The binder covers a patch of strands and adjoining loops, plus the C-terminal tail, on a ferrous iron transporter FeoA-like domain-containing protein from Pleurocapsales. It is a 64-residue minibinder that lays two helices across this surface.

Target sequence: MLVQTNIKELSMGSVATVVGFDKVYGGYIGKLLAKGLTPGTTFTVLNLTLPGSEIAIMLPEKIVKLSKPEVDALCIEEIKEEEV

Starting binder: GPGGDSPEARAKRRQYLRIFREELEDLVRRLRAYEDTDDPALRESIGTVLPILTAKIERVAALQ

The predicted pose of the binder on its target:
Amino acid sequence: MLVQTNIKELSMGSVATVVGFDKVYGGYIGKLLAKGLTPGTTFTVLNLTLPGSEIAIMLPEKIVKLSKPEVDALCIEEIKEEEV
Amino acid sequence: GPGGDSPEARAKRRQYLRIFREELEDLVRRLRAYEDTDDPALRESIGTVLPILTAKIERVAALQ
Repeated sequence: MLVQTNIKELSMGSVATVVGFDKVYGGYIGKLLAKGLTPGTTFTVLNLTLPGSEIAIMLPEKIVKLSKPEVDALCIEEIKEEEV
Repeated sequence: GPGGDSPEARAKRRQYLRIFREELEDLVRRLRAYEDTDDPALRESIGTVLPILTAKIERVAALQ
């Protein structure tokens, strides 16, 4: 497993995969799953500067907005083509 | 990476790059479906992100 990071440390156009969830924020895991953020899902970052510290991402099927606690609950691994 | 020059390691890297390229192309396709949005913030985000993803696709193709 590569180093996990928080989605808010990425940039617009970064590509990442969901690797899991932080159990400290376990009350938000169901919301993330319902939004399609299952382990193995790849997404790109659309907007890191929405009001309320929300983040917009693009999944293969839809655009999703994540609230601050959802962001904190989400564990991801950035994918960089030069590091494959 | 360890064993990066073996035929098996090269084959796995090619498969990984192929899967990643397909995922990037899916993301690009979905973003382009939103290009006609009347939401200015979304349009600006798409205009920023699409060239970045397209460049990633080009770099992956060059590595294959």

All structures and effects on binding here are computed predictions, not measurements. Each candidate is built on the best design so far, which I call the baseline. Mutations are always in the binder.

The first candidate is Y16H+F20E+L24N+L31V, all in helix 1. Tyr16 rests on target Val84, Phe20 on target Val15, Ile79 and Glu81, Leu24 on target Val15, and Leu31 on target Leu46 and Met58. What follows for predicted binding is a large impairment. The binder can no longer be placed reliably, probably because so much hydrophobic surface goes at once.

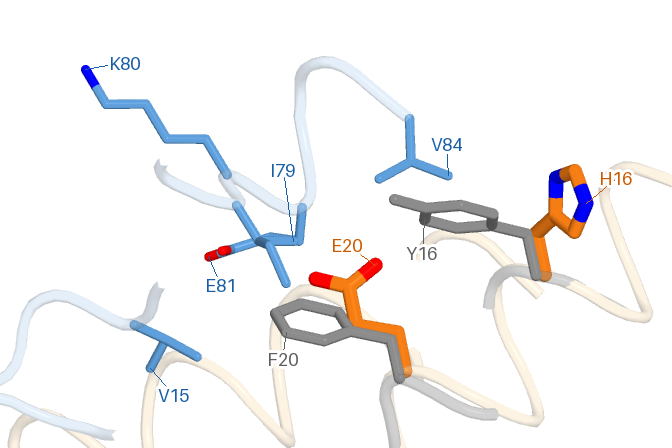
F20E and Y16H laid onto the earlier pose, with old side chains gray, new ones orange, and target Val15, Ile79, Glu81 and Val84 blue. Each close-up shows one of several predicted models, with close polar atoms joined by dashes; the text goes by what most predictions agree on, which may be fewer bonds.

L42I alters a helix 2 leucine lying against target Ile63. I'd call it neutral for predicted binding. The isoleucine only grazes target Ala56, Ile63 and Lys65, and a new salt bridge from binder Asp39 to target Lys65 brings no net gain.

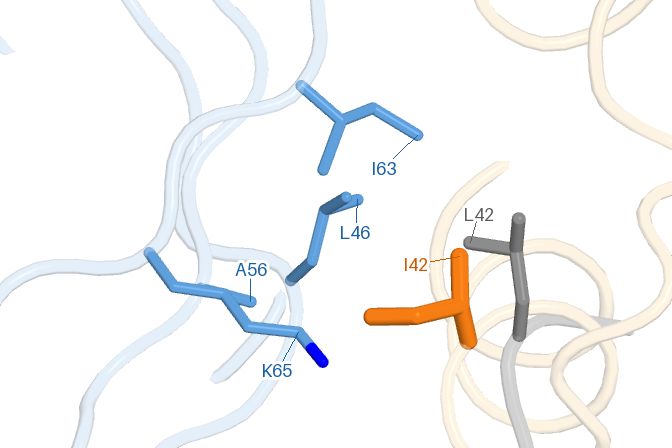
L42I beside target Ala56, Ile63 and Lys65.

G3D+G4P+Y34L+T48I changes two loop glycines without steady contacts, Tyr34 on target Met58 and Ile63, and Thr48 on target Met12. It is expected to come out level with the baseline. Leu34 keeps target Ile63 and Ile48 keeps target Met12, which suggests neither hydroxyl is essential.

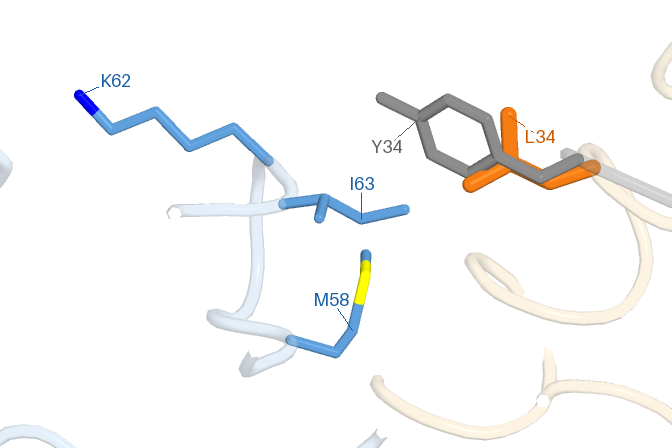
Y34L near target Met58, Lys62 and Ile63.

In L27E+S45A+V49R+R59K, the original Leu27 touches target Phe43, Thr44 and Met58, and Ser45 hydrogen-bonds to the backbone of target Leu46. Val49 sits against target Met12, Gly13 and Leu46, while Arg59 pairs with target Glu81. Predicted verdict: a badly impaired binder. No trustworthy pose emerges. I suspect the cost of burying charges at 27 and 49, though neither is tested alone.

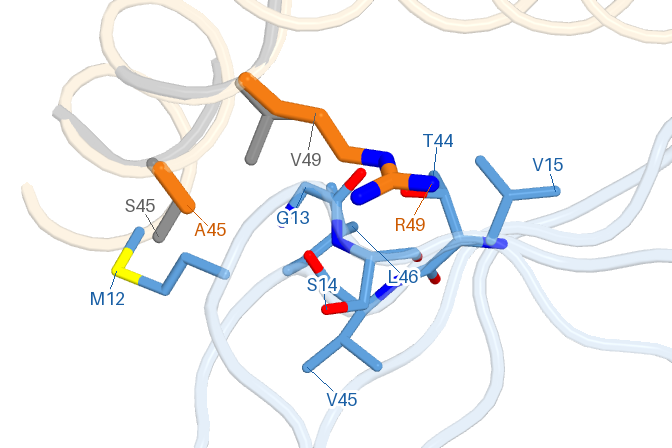
V49R and S45A laid onto the earlier pose, by target Met12, Gly13 and Leu46.

Next is G1H+R30F+A41I+L42I. Gly1 and Ala41 have no steady partners, and Leu42 touches target Ile63. Arg30 lies along target Met58, Pro60 and Glu61, bonding to the proline's backbone and forming a salt bridge with the glutamate. The computed effect is enhanced binding, so this becomes the baseline.

Phe30 covers the same residues without the polar bonds, and Ile41 brushes target Asn47 and Leu50. Binder Tyr34 gains target Lys62 and a hydrogen bond to the backbone of target Glu61, and the Asp39 salt bridge appears again. A ring may suit the methionine and proline surface, but the credit is unassigned: only L42I has been tried alone, and it is neutral.

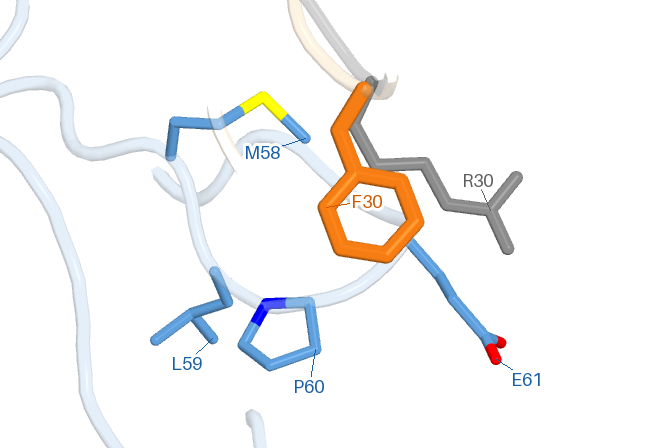
R30F against target Met58, Pro60 and Glu61.

E23S+F30M+S45N+V60T replaces that ring, along with Glu23, hydrogen-bonded to target Thr42, Ser45, now bonded to target Asn47, and Val60, on target Glu81. I'd call it a heavy loser for predicted binding. With no dependable pose, the contacts cannot say which mutation is responsible.

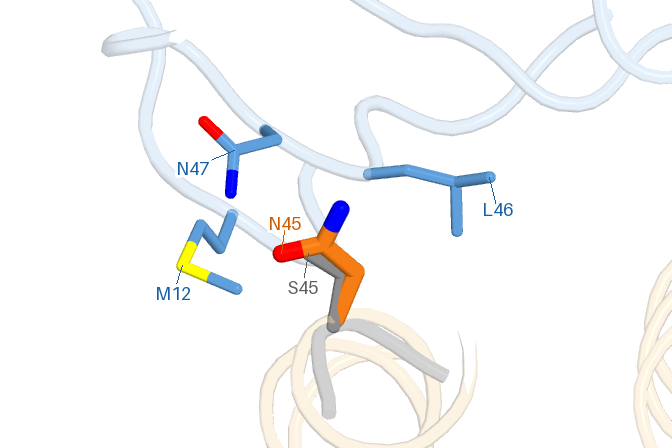
S45N laid onto the earlier pose, near target Met12, Leu46 and Asn47.

R14P+E23A+L27A+E44R trims Glu23, on target Thr42, and Leu27, on target Phe43, Thr44 and Met58. Arg14 and Glu44 make no lasting contact. The prediction puts it behind the baseline. Ala23 and Ala27 scarcely reach target Thr42 and Thr44, respectively. Lost packing could be the cause, but so could a proline within helix 1.

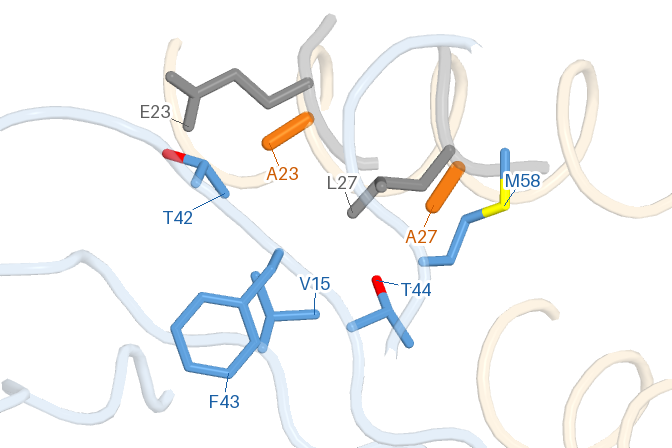
L27A and E23A over target Thr42, Phe43, Thr44 and Met58.

V28Q changes a helix 1 valine with no steady target contact. Predicted verdict: an improved binder, and the new baseline. Gln28 has no steady contact either, but the pose shifts. Binder Lys12, Tyr16 and Ile19 pick up target Val84, Lys80 and Ile79, respectively, while binder Leu17 leaves target Val84 and binder Glu23 moves its hydrogen bond from target Thr42 to Thr44. The benefit looks indirect, perhaps a better seat against the tail, and the contacts don't explain why glutamine causes it.

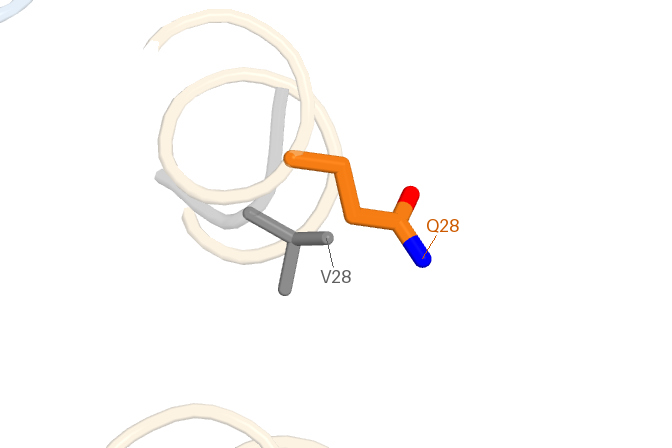
V28Q, with the old binder laid onto the new pose and no target residue close enough to draw.

L27A now comes alone, shortening a leucine that in this pose touches just target Met58. The modelled result is no net effect on binding. Alanine still reaches that methionine, while binder Ile46 gains target Leu46 and binder Lys56 gains target Val15. Leucine's bulk seems dispensable here, though the baseline retains it.

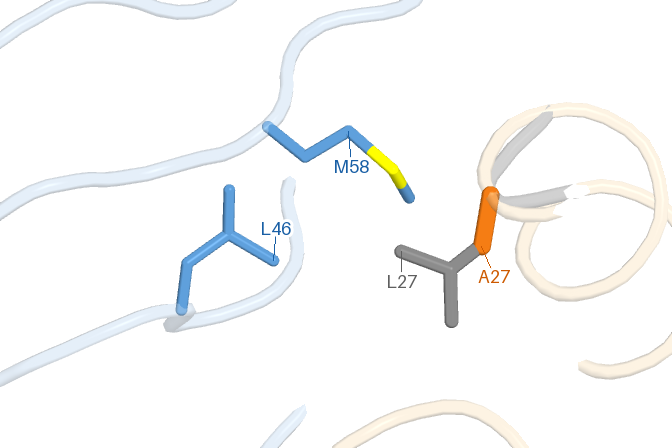
L27A beside target Leu46 and Met58.

E23D shortens the glutamate that lies across target Val15, Thr42 and Met58 and bonds to target Thr44. I'd call this a loser for predicted binding. Aspartate keeps the hydrogen bond and the methionine contact but gives up target Val15 and Thr42. Since the charge is unchanged, the reach and packing of glutamate's extra methylene probably matter.

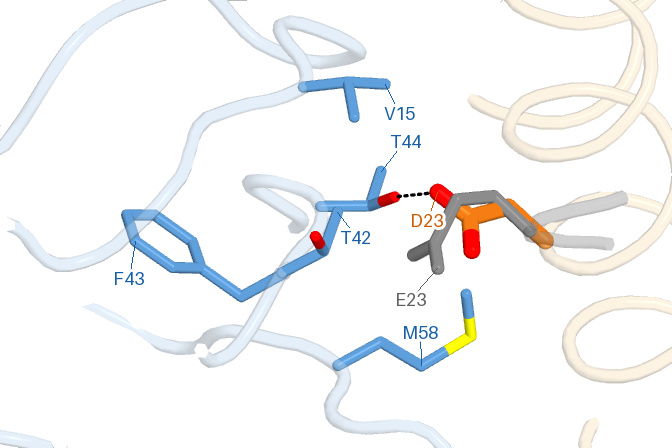
E23D among target Val15, Thr42, Thr44 and Met58.

I52V takes a carbon off a helix 2 side chain resting on target Gly13. It is expected to finish even with the baseline. Valine makes the same contact, so the smaller branched residue apparently covers this bit of backbone adequately.

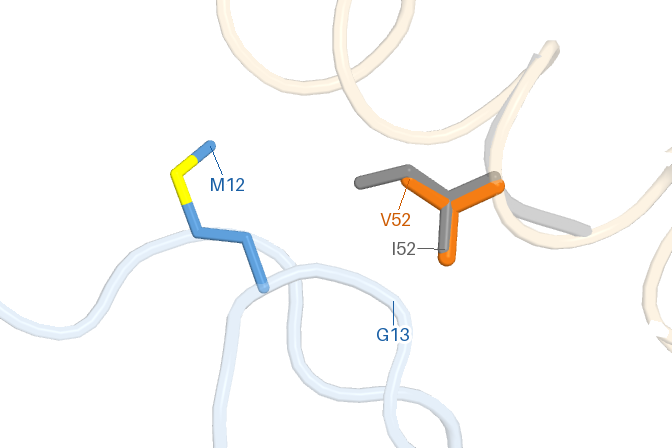
I52V next to target Met12 and Gly13.

D26T replaces a helix 1 aspartate touching target Met58. Predicted verdict: an equivalent binder. Threonine holds that contact and adds target Pro60, suggesting that neither the charge nor the extra contact counts for much.

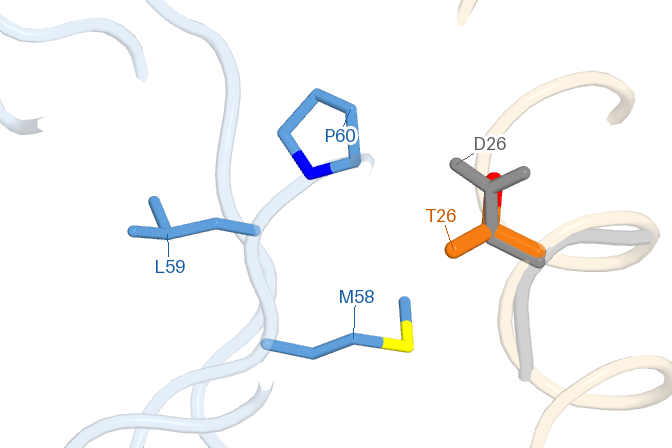
D26T near target Met58 and Pro60.

G3W puts tryptophan in the N-terminal loop, where glycine just skims target Val84. This candidate is predicted to trail the baseline. Trp3 settles on that valine while binder Lys12 loses it, so a flexible loop may be displacing a more useful contact from the helix.

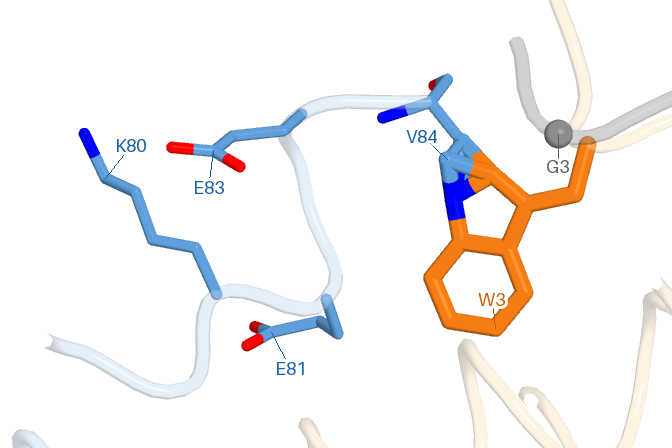
G3W by target Lys80, Glu81, Glu83 and Val84.

L27F enlarges the leucine on target Met58. I'd expect it to lose ground in binding. The ring reaches target Thr44 and Leu46 as well, but binder Glu23 loses target Val15, binder Arg29 its bond to the backbone of target Pro60, and binder Val60 its hold on target Val84. As alanine is tolerated here, the likely trouble is excess bulk levering other contacts apart.

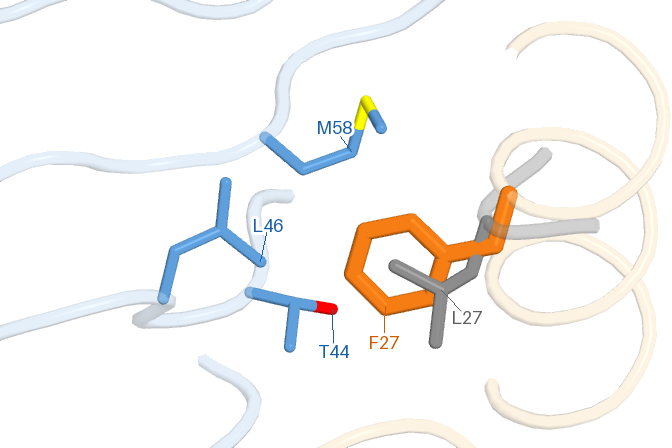
L27F against target Thr44, Leu46 and Met58.

G3K+Y16W+F20I+I41V changes Tyr16, spread over target Ile79, Lys80, Glu81 and Val84, and Phe20, on target Val15, Ile79 and Glu81. Gly3 and Ile41 make only glancing contacts. It is predicted to fall far behind the baseline, and its placement becomes uncertain. The replacements at 16 and 20 are still hydrophobic, so shape may matter there, though the mutations are not separated.

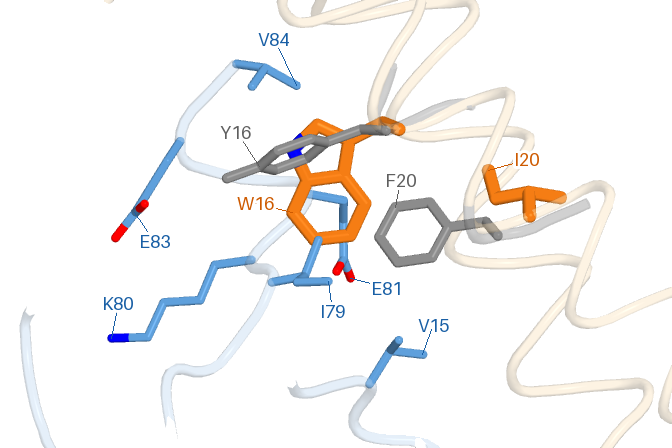
Y16W and F20I laid onto the earlier pose, with target Val15, Ile79, Glu81 and Val84.

E23K+L27V+D39N+L53V alters Glu23, bonded to target Thr44, Leu27 on target Met58, Asp39, paired with target Lys65, and Leu53 on target Thr44. Predicted verdict: a severely impaired binder. Val27 meets target Thr44, but Lys23 and Val53 hardly touch the target and Asn39 loses the salt bridge. Weakening several sites together plausibly explains the drop.

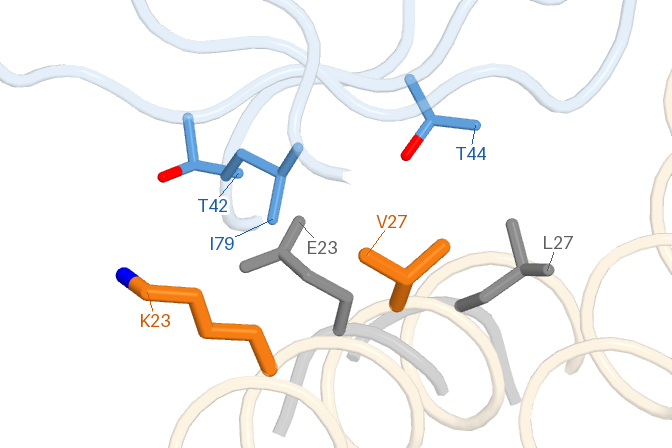
E23K and L27V near target Thr42, Thr44 and Ile79, with the old binder laid onto the new pose.

The best design overall carries G1H+V28Q+R30F+A41I+L42I. It has a confidently modelled interface and is predicted to bind better than the start.

Final binder: HPGGDSPEARAKRRQYLRIFREELEDLQRFLRAYEDTDDPIIRESIGTVLPILTAKIERVAALQ

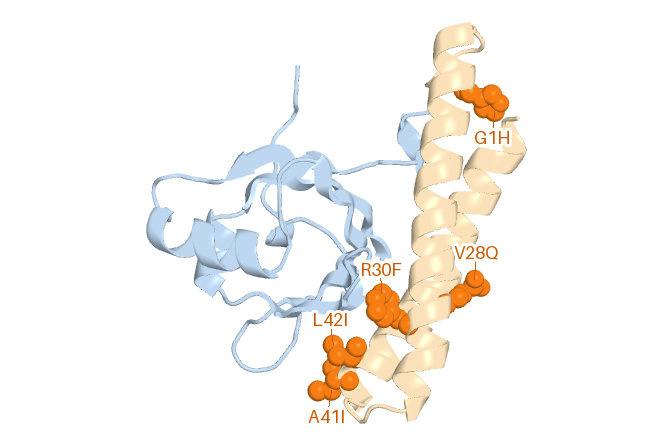
The final complex, with the target pale blue, the binder pale orange and side chains that differ from the start as orange spheres.

For this target, the predictions favor keeping binder Tyr16 and Phe20 against the tail and target Val15, and a full-length glutamate at 23 reaching target Thr44. Binder position 27 takes leucine or alanine beside target Met58. Gln28 helps without a steady contact of its own, while Phe30, over target Met58 and Glu61 to Ile63, is supported only as part of a group. On helix 2, the favored design places hydrophobic Val49 and Leu53 on the patch formed by target Met12, Gly13, Thr44 and Leu46, with binder Ser45 bonding to target Asn47. Binder positions 26, 34, 42, 48 and 52 show some latitude.

The predictions argue against aspartate at 23, phenylalanine at 27 and tryptophan at 3. Less directly, they warn against new charges at 20, 27 or 49, proline in helix 1, and replacing Tyr16 and Phe20 together. Added bulk is disfavored where its new contacts come at the expense of those the helices already make.